# Shaping a minibinder against a Woeseia water stress domain

An oily surface bordered by open β-strand edges poses a double chemical problem: a binder must shield nonpolar side chains from water while supplying hydrogen-bond partners to the backbone. This was the site presented by the target, a water stress and hypersensitive response domain-containing protein from Woeseia. All structures and outcomes described here came from computation and remain untested predictions.

Target sequence: MSLLFSACASQGPAIESPVVEISSIELLELNLRRQTFRLHFDVANPNPFPLPVKSVQYTVFLESRQFASGETGSRFTVPARGESTFDISVDLDLMSTAASFASLLRSGTSRPIPYQVNGSVAVGIPFTPPLRFTQDGTILVR

Starting binder, 75 residues: SSLLVAARIAAIAILAFLIVQFFFPGLEIGESVDLEIDGAKVRVTKLSPKRYHLRIDYDDDGEPRTQESEITKHN

Here is the predicted structure of the unmutated complex.
């Protein structure tokens, strides 16, 4: 009777998303030409199997201009039901997004600024496509 | 998704730090700035010339959460 057995259960990734929290931030450079940070993350793997991560990369846009991008420098593995750490180097482009950035900081006259985040996580599990994430919305600073 | 939340919190932390660097250059050691960014309450405290503490109180699908982090400046 159940010819449709679990076809839908196999459609998406079989991997539960890792739980990621930021642990610390390093400002590497902040001047007119370069704005660079390094972000350190703790990651927990809720899966009963190891999660080998080949790379993480992402790009953030403010008002259609690239505001930030980042990627991991090397691969890492999160143990089954375990924890690990990783870091991402983040490059900002404040000069390219100066108008949008200034609008976020204006007191009393701020307007919501549209943003978009695109990213992917490449995993070292056979037959597993990159895990993609996308978010868009608006940011308002007060 | 935990990845999206982590990315949002990281962005808020960086933005709060930039606001403090550009608009509060006279901040004294031990002094704090309170900001609200994207609905999250952020407190930035200067610990030393090169170290700052951030506290971010935010809502995660109806659950209040707190993220604390330290920012270190390198020369």

The binder laid its first helix across the target and paired its first and fourth strands with the target's backbone. Each mutant was built from, and compared with, the best design so far, called the reference.

## The late helix and the flanking strands

The mutant combining L18M, S69N, K73M and H74F was predicted to bind more weakly. The binder's Leu18 had nestled among the target's Leu30, Phe37, Leu92, Leu94 and Phe101, and methionine let go of Leu94 and Phe101. Phe74 lacked histidine's hydrogen bond to target Glu26. Asn69 gained a bond to target Ser23's backbone, and Met73 stayed against target Leu27. Either loss may have mattered, but neither was tested alone.

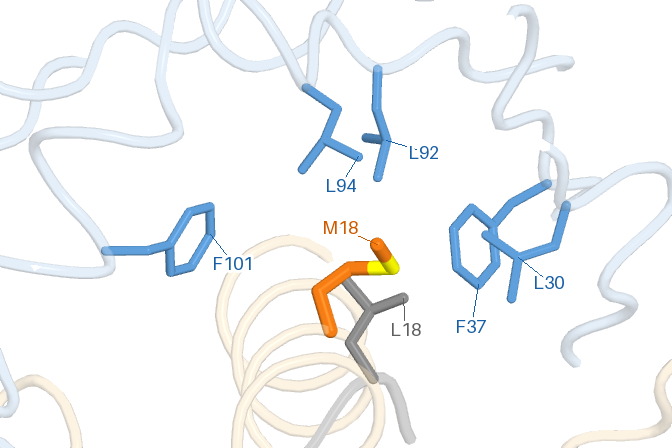
L18M beside target Leu30, Phe37, Leu92, Leu94 and Phe101, with the old side chain gray, the new one orange and target residues blue. These views use one predicted model apiece and draw its polar contacts as dashes; the discussion ignores those that don't recur across predictions.

F22W was also predicted to diminish binding. Both rings rested on target Leu94, and although packing appeared elsewhere, the backbone bond from binder Glu36 to target Arg142 disappeared. The bulkier indole may have shifted the binder.

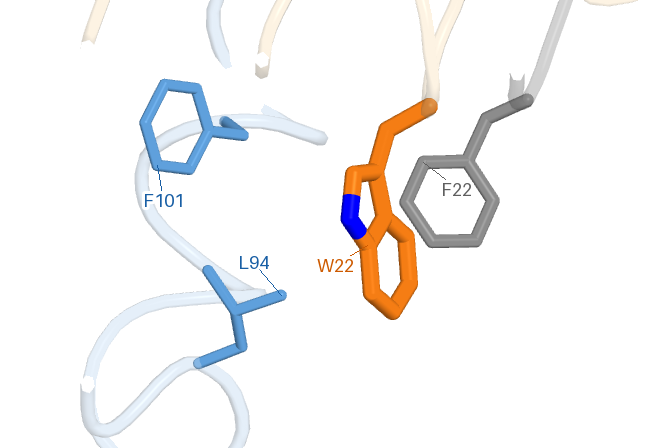
F22W near target Leu94 and Phe101.

Weaker binding was predicted for E36V, in the first strand. Valine kept the backbone bond to target Arg142 and packed against it, while binder Leu18 lost target Leu94. Removing a negative charge beside arginine plausibly cost some attraction.

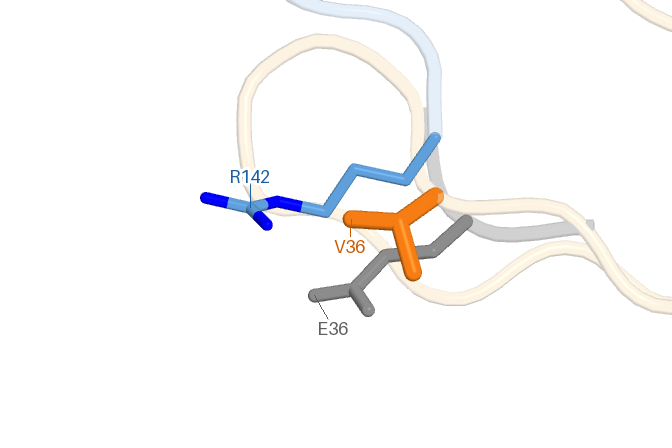
E36V beside target Arg142.

## The two ends of the helix

L3D was predicted to diminish binding sharply. The binder's Leu3 had only grazed the target's Val20, Val121 and Phe133, yet with aspartate no reliable complex emerged. A carboxylate there would probably have shed water without finding a compensating partner.

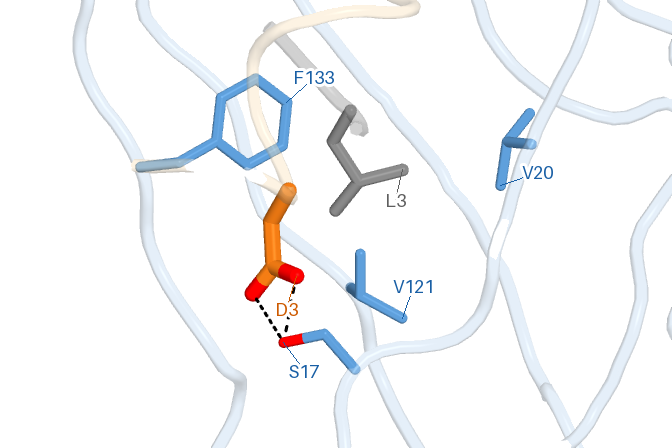
L3D among target Ser17, Val20, Val121 and Phe133.

I19V left predicted binding about the same. The shorter side chain still reached target Leu105, suggesting that isoleucine's extra carbon was dispensable, although binder Leu18 lost target Leu94. The starting design remained the reference.

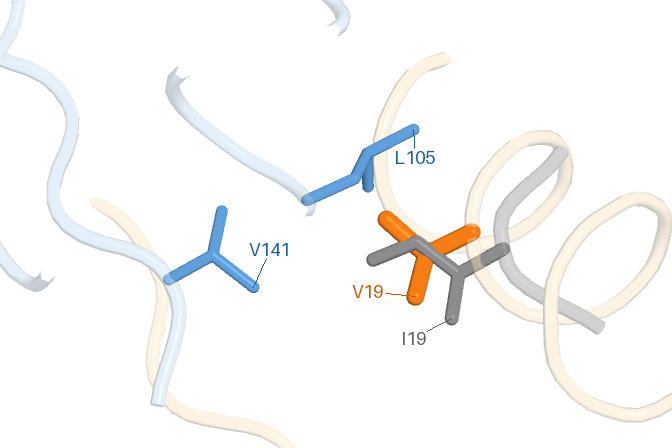
I19V near target Leu105 and Val141.

## The strand edges and the neighboring helix

With S69F, the binder was predicted to bind more tightly, and this mutant became the reference. Serine in the fourth strand had skimmed the target's Ile22 and Ser23, whereas phenylalanine lay against Ile22 and Ile25. Binder Ile9 also reached Ile22, while Gln67 lost its hold there. Covering the isoleucines likely outweighed that loss.

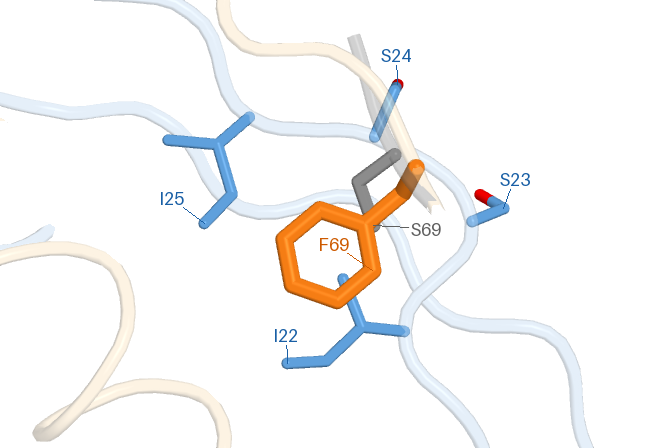
S69F beside target Ile22, Ser23, Ser24 and Ile25.

Together, A6Y, I19V, F23L and E36M were predicted to weaken binding greatly. Tyr6 met the same target residues as alanine, Val20 and Phe41, but neighboring binder Ser2 lost its bond to Val20's backbone, hinting at crowding. Met36 gave up a salt bridge that Glu36 now made with target Arg142. Val19 and Leu23 both kept target Leu105. Only I19V had been tolerated alone, and the blame could not be apportioned.

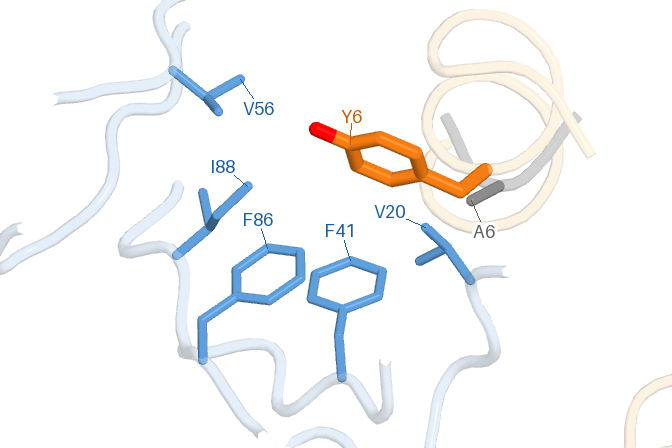
A6Y among target Val20, Phe41, Val56, Phe86 and Ile88.

F69L made no appreciable difference to predicted binding and was not kept. Leucine covered target Ile22 and Ile25 as phenylalanine had, and binder Gln67 regained its bond to Ile22's backbone. Nonpolar bulk, more than aromaticity, seemed to matter here.

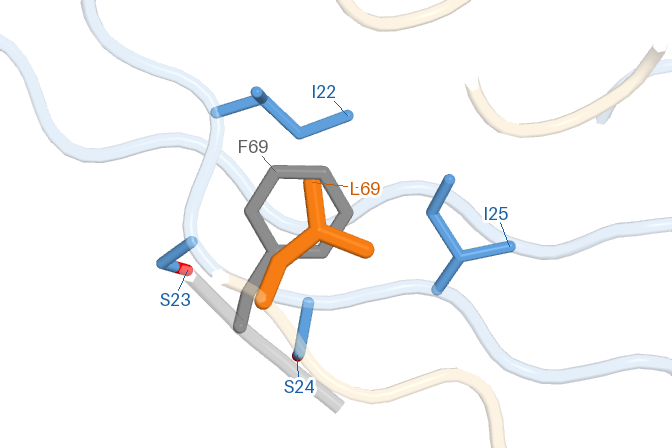
F69L beside target Ile22, Ser23, Ser24 and Ile25.

The mutant carrying I14E, F23M, I37E and F69Y was predicted to bind far more weakly, and no dependable arrangement was found. The replaced residues had touched the target's Phe37, Leu105, Val141 and the Ile22/Ile25 pair, respectively. Putting glutamates against hydrophobic partners was the likeliest cause, though no mutation was isolated.

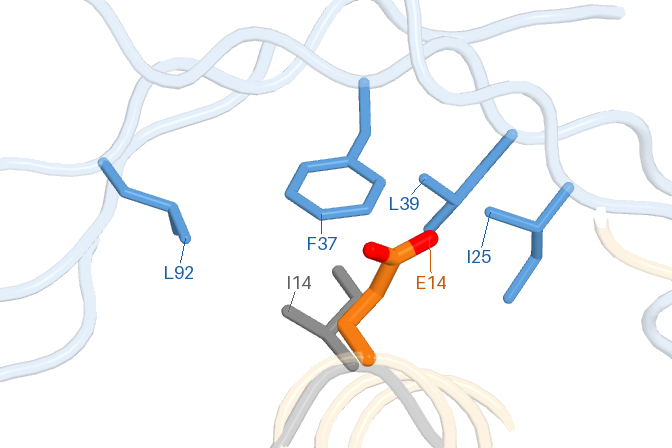
I14E, with the mutant overlaid on the reference's pose, near target Ile25, Phe37, Leu39 and Leu92.

Predicted binding hardly moved with I9M. Isoleucine had pressed against target Ile22, which methionine merely brushed. This contact appeared secondary, perhaps because binder Phe69 already covered Ile22.

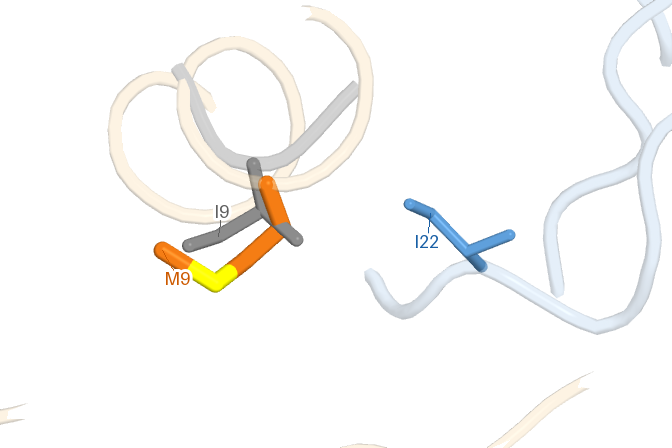
I9M beside target Ile22.

D38A was predicted to diminish binding. The binder's loop aspartate had lightly touched the target's Tyr115, Thr138, Ile139 and Leu140; alanine stayed near only Thr138 and Leu140, and binder Phe22 lost target Leu94. These faint contacts explained little, although a polar side chain may have helped position the loop.

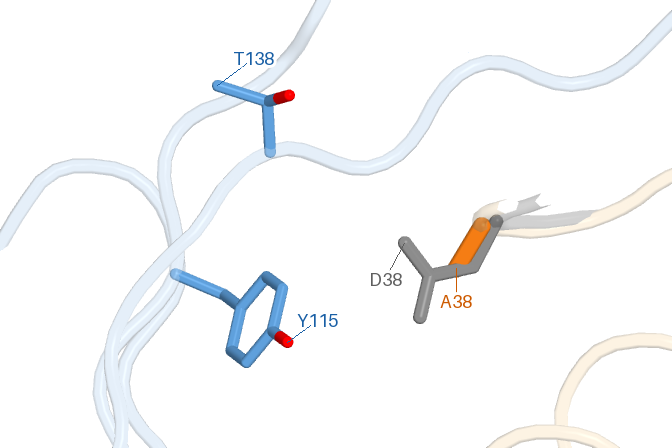
D38A near target Tyr115 and Thr138.

## The helix face and its surroundings

A7L was predicted to boost binding and was carried into the new reference. Alanine had scarcely reached target Phe133, whereas leucine packed against both Phe133 and Tyr58. Nearby, binder Leu3 and Leu4 gained target Val20 and Gln135. The larger side chain probably filled spare room between the aromatic rings.

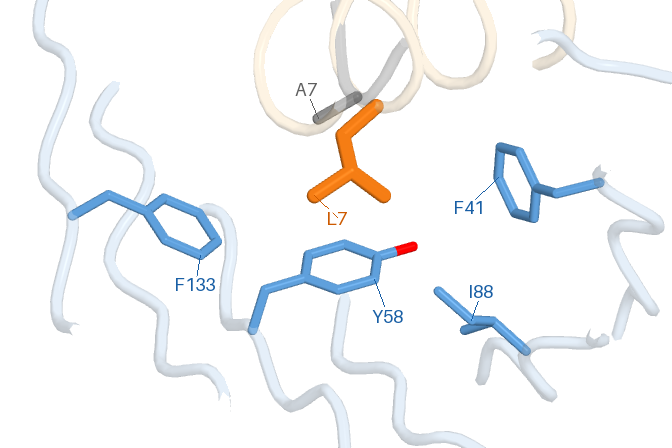
A7L among target Phe41, Tyr58, Ile88 and Phe133.

The combination of L3F, D38N, Q67E and E70D was predicted to bind about as tightly as the reference. Phe3 extended leucine's contacts with target Val20 and Val56 to Phe86, Ile88 and Phe133. Asn38 exchanged a hydrogen bond to target Tyr115 for bonds to the target backbone, and Asp70 preserved the pairing with target Ile25. Glu67, however, lost the bond to target Ile22 and placed its charge near target Glu21. Gains and penalties may have cancelled.

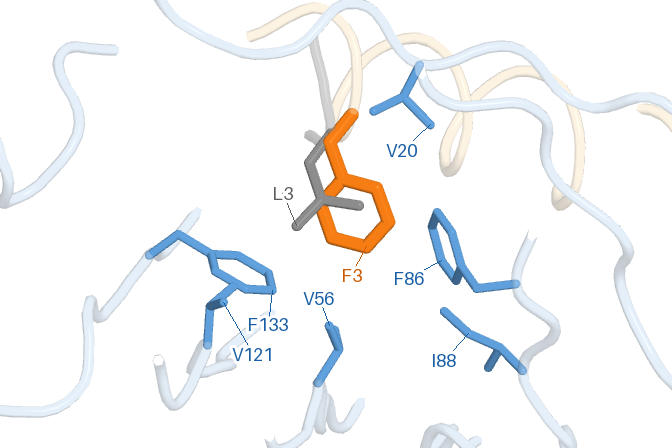
L3F among target Val20, Val56, Phe86, Ile88, Val121 and Phe133.

Tighter binding was predicted for L4A, V5T, L15F and F24Y together, and all were kept. Leu15 had leaned on target Phe101; phenylalanine instead settled among the target's Leu62, Phe67, Tyr115 and Ile139. Ala4 retained target Phe133 and Gln135, Thr5 just grazed Gln135, and position 24 still made no lasting contact. Binder Glu36 lost its contacts with target Arg142. Filling the pocket at position 15 was a plausible source of the gain, but was not tested separately.

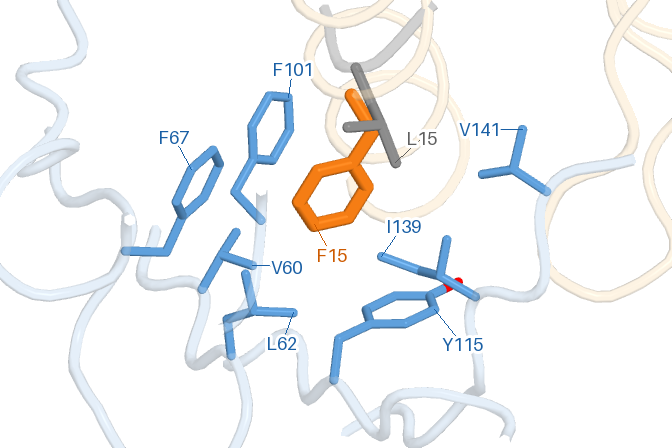
L15F among target Val60, Leu62, Phe67, Phe101, Tyr115, Ile139 and Val141.

L7M, F22V, L35E and E70D jointly left predicted binding essentially unchanged. Met7 kept target Tyr58 and Phe133 but lost Phe41. Val22 traded the target's Leu30, Leu94 and Phe101 for Leu105. Glu35 gave up only a glancing touch on target Val141, and Asp70 kept its backbone bond, which needed no particular side chain. The reference stood.

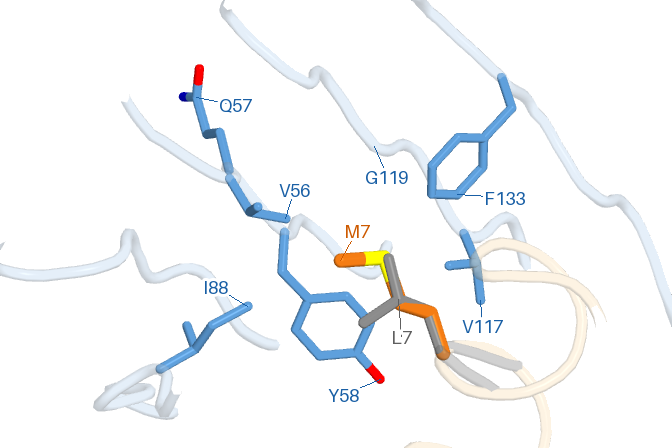
L7M near target Val56, Tyr58, Ile88, Val117 and Phe133.

For Q67F, too, the prediction was similar binding. Glutamine's hydrogen bond to target Ile22's backbone vanished, and the ring only skimmed target Glu21. That bond seemed expendable, or was offset by new ones from binder Ser1 and Arg8 to target Glu21 and Asp136.

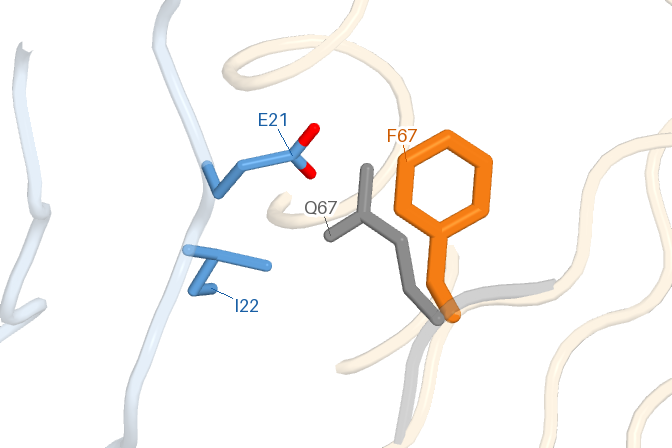
Q67F beside target Glu21 and Ile22.

F15N was predicted to bind much more weakly. Phenylalanine had filled the space among the target's Leu62, Phe67, Tyr115 and Ile139, while asparagine made only faint contact with Phe67 and Phe101. Binder residues 3, 4 and 7 also lost contacts. A small polar amide probably left the pocket empty and loosened the helix.

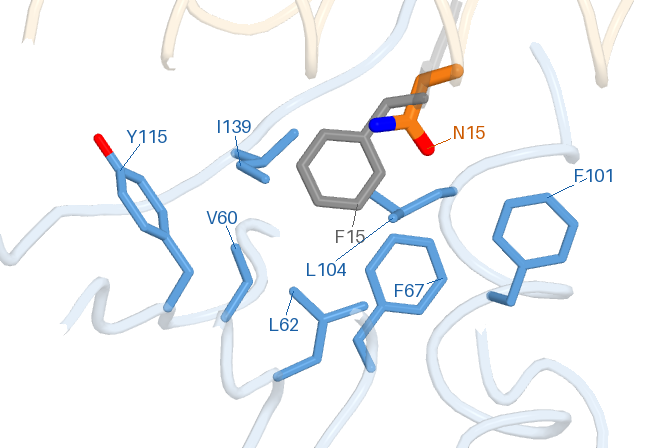
F15N among target Val60, Leu62, Phe67, Phe101, Leu104, Tyr115 and Ile139.

## The whole interface

The best design carried L4A, V5T, A7L, L15F, F24Y and S69F. It was predicted to bind far more tightly than the starting design, with a confidently modelled interface.

Final binder: SSLATALRIAAIAIFAFLIVQFFYPGLEIGESVDLEIDGAKVRVTKLSPKRYHLRIDYDDDGEPRTQEFEITKHN

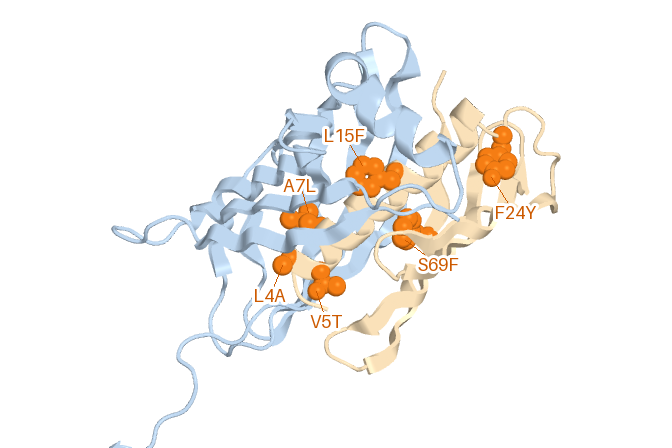
The final complex, with the target pale blue, the binder pale orange and side chains differing from the start as orange spheres.

For this target, the predictions favored a hydrophobic helix face. Binder position 7 suited leucine against target Tyr58 and Phe133, position 15 suited phenylalanine in the Leu62, Phe67, Tyr115 and Ile139 pocket, and position 3 needed a nonpolar side chain near Val20. Binder Ile14, Phe17, Leu18, Phe22 and Phe23 extended this face across the target's Phe37, Leu30, Phe101 and Leu105.

Along the strand edge, the predictions favored phenylalanine or leucine at binder position 69, over target Ile22 and Ile25, with binder residues 70, 72 and 74 pairing to the target backbone. They also favored keeping binder Glu36 and a polar residue at 38, while positions 9, 19 and 67 allowed some latitude. The changes to avoid were aspartate at 3, asparagine at 15 and tryptophan at 22, and, on evidence from combined mutations only, tyrosine at 6 and glutamate at 14 or 37.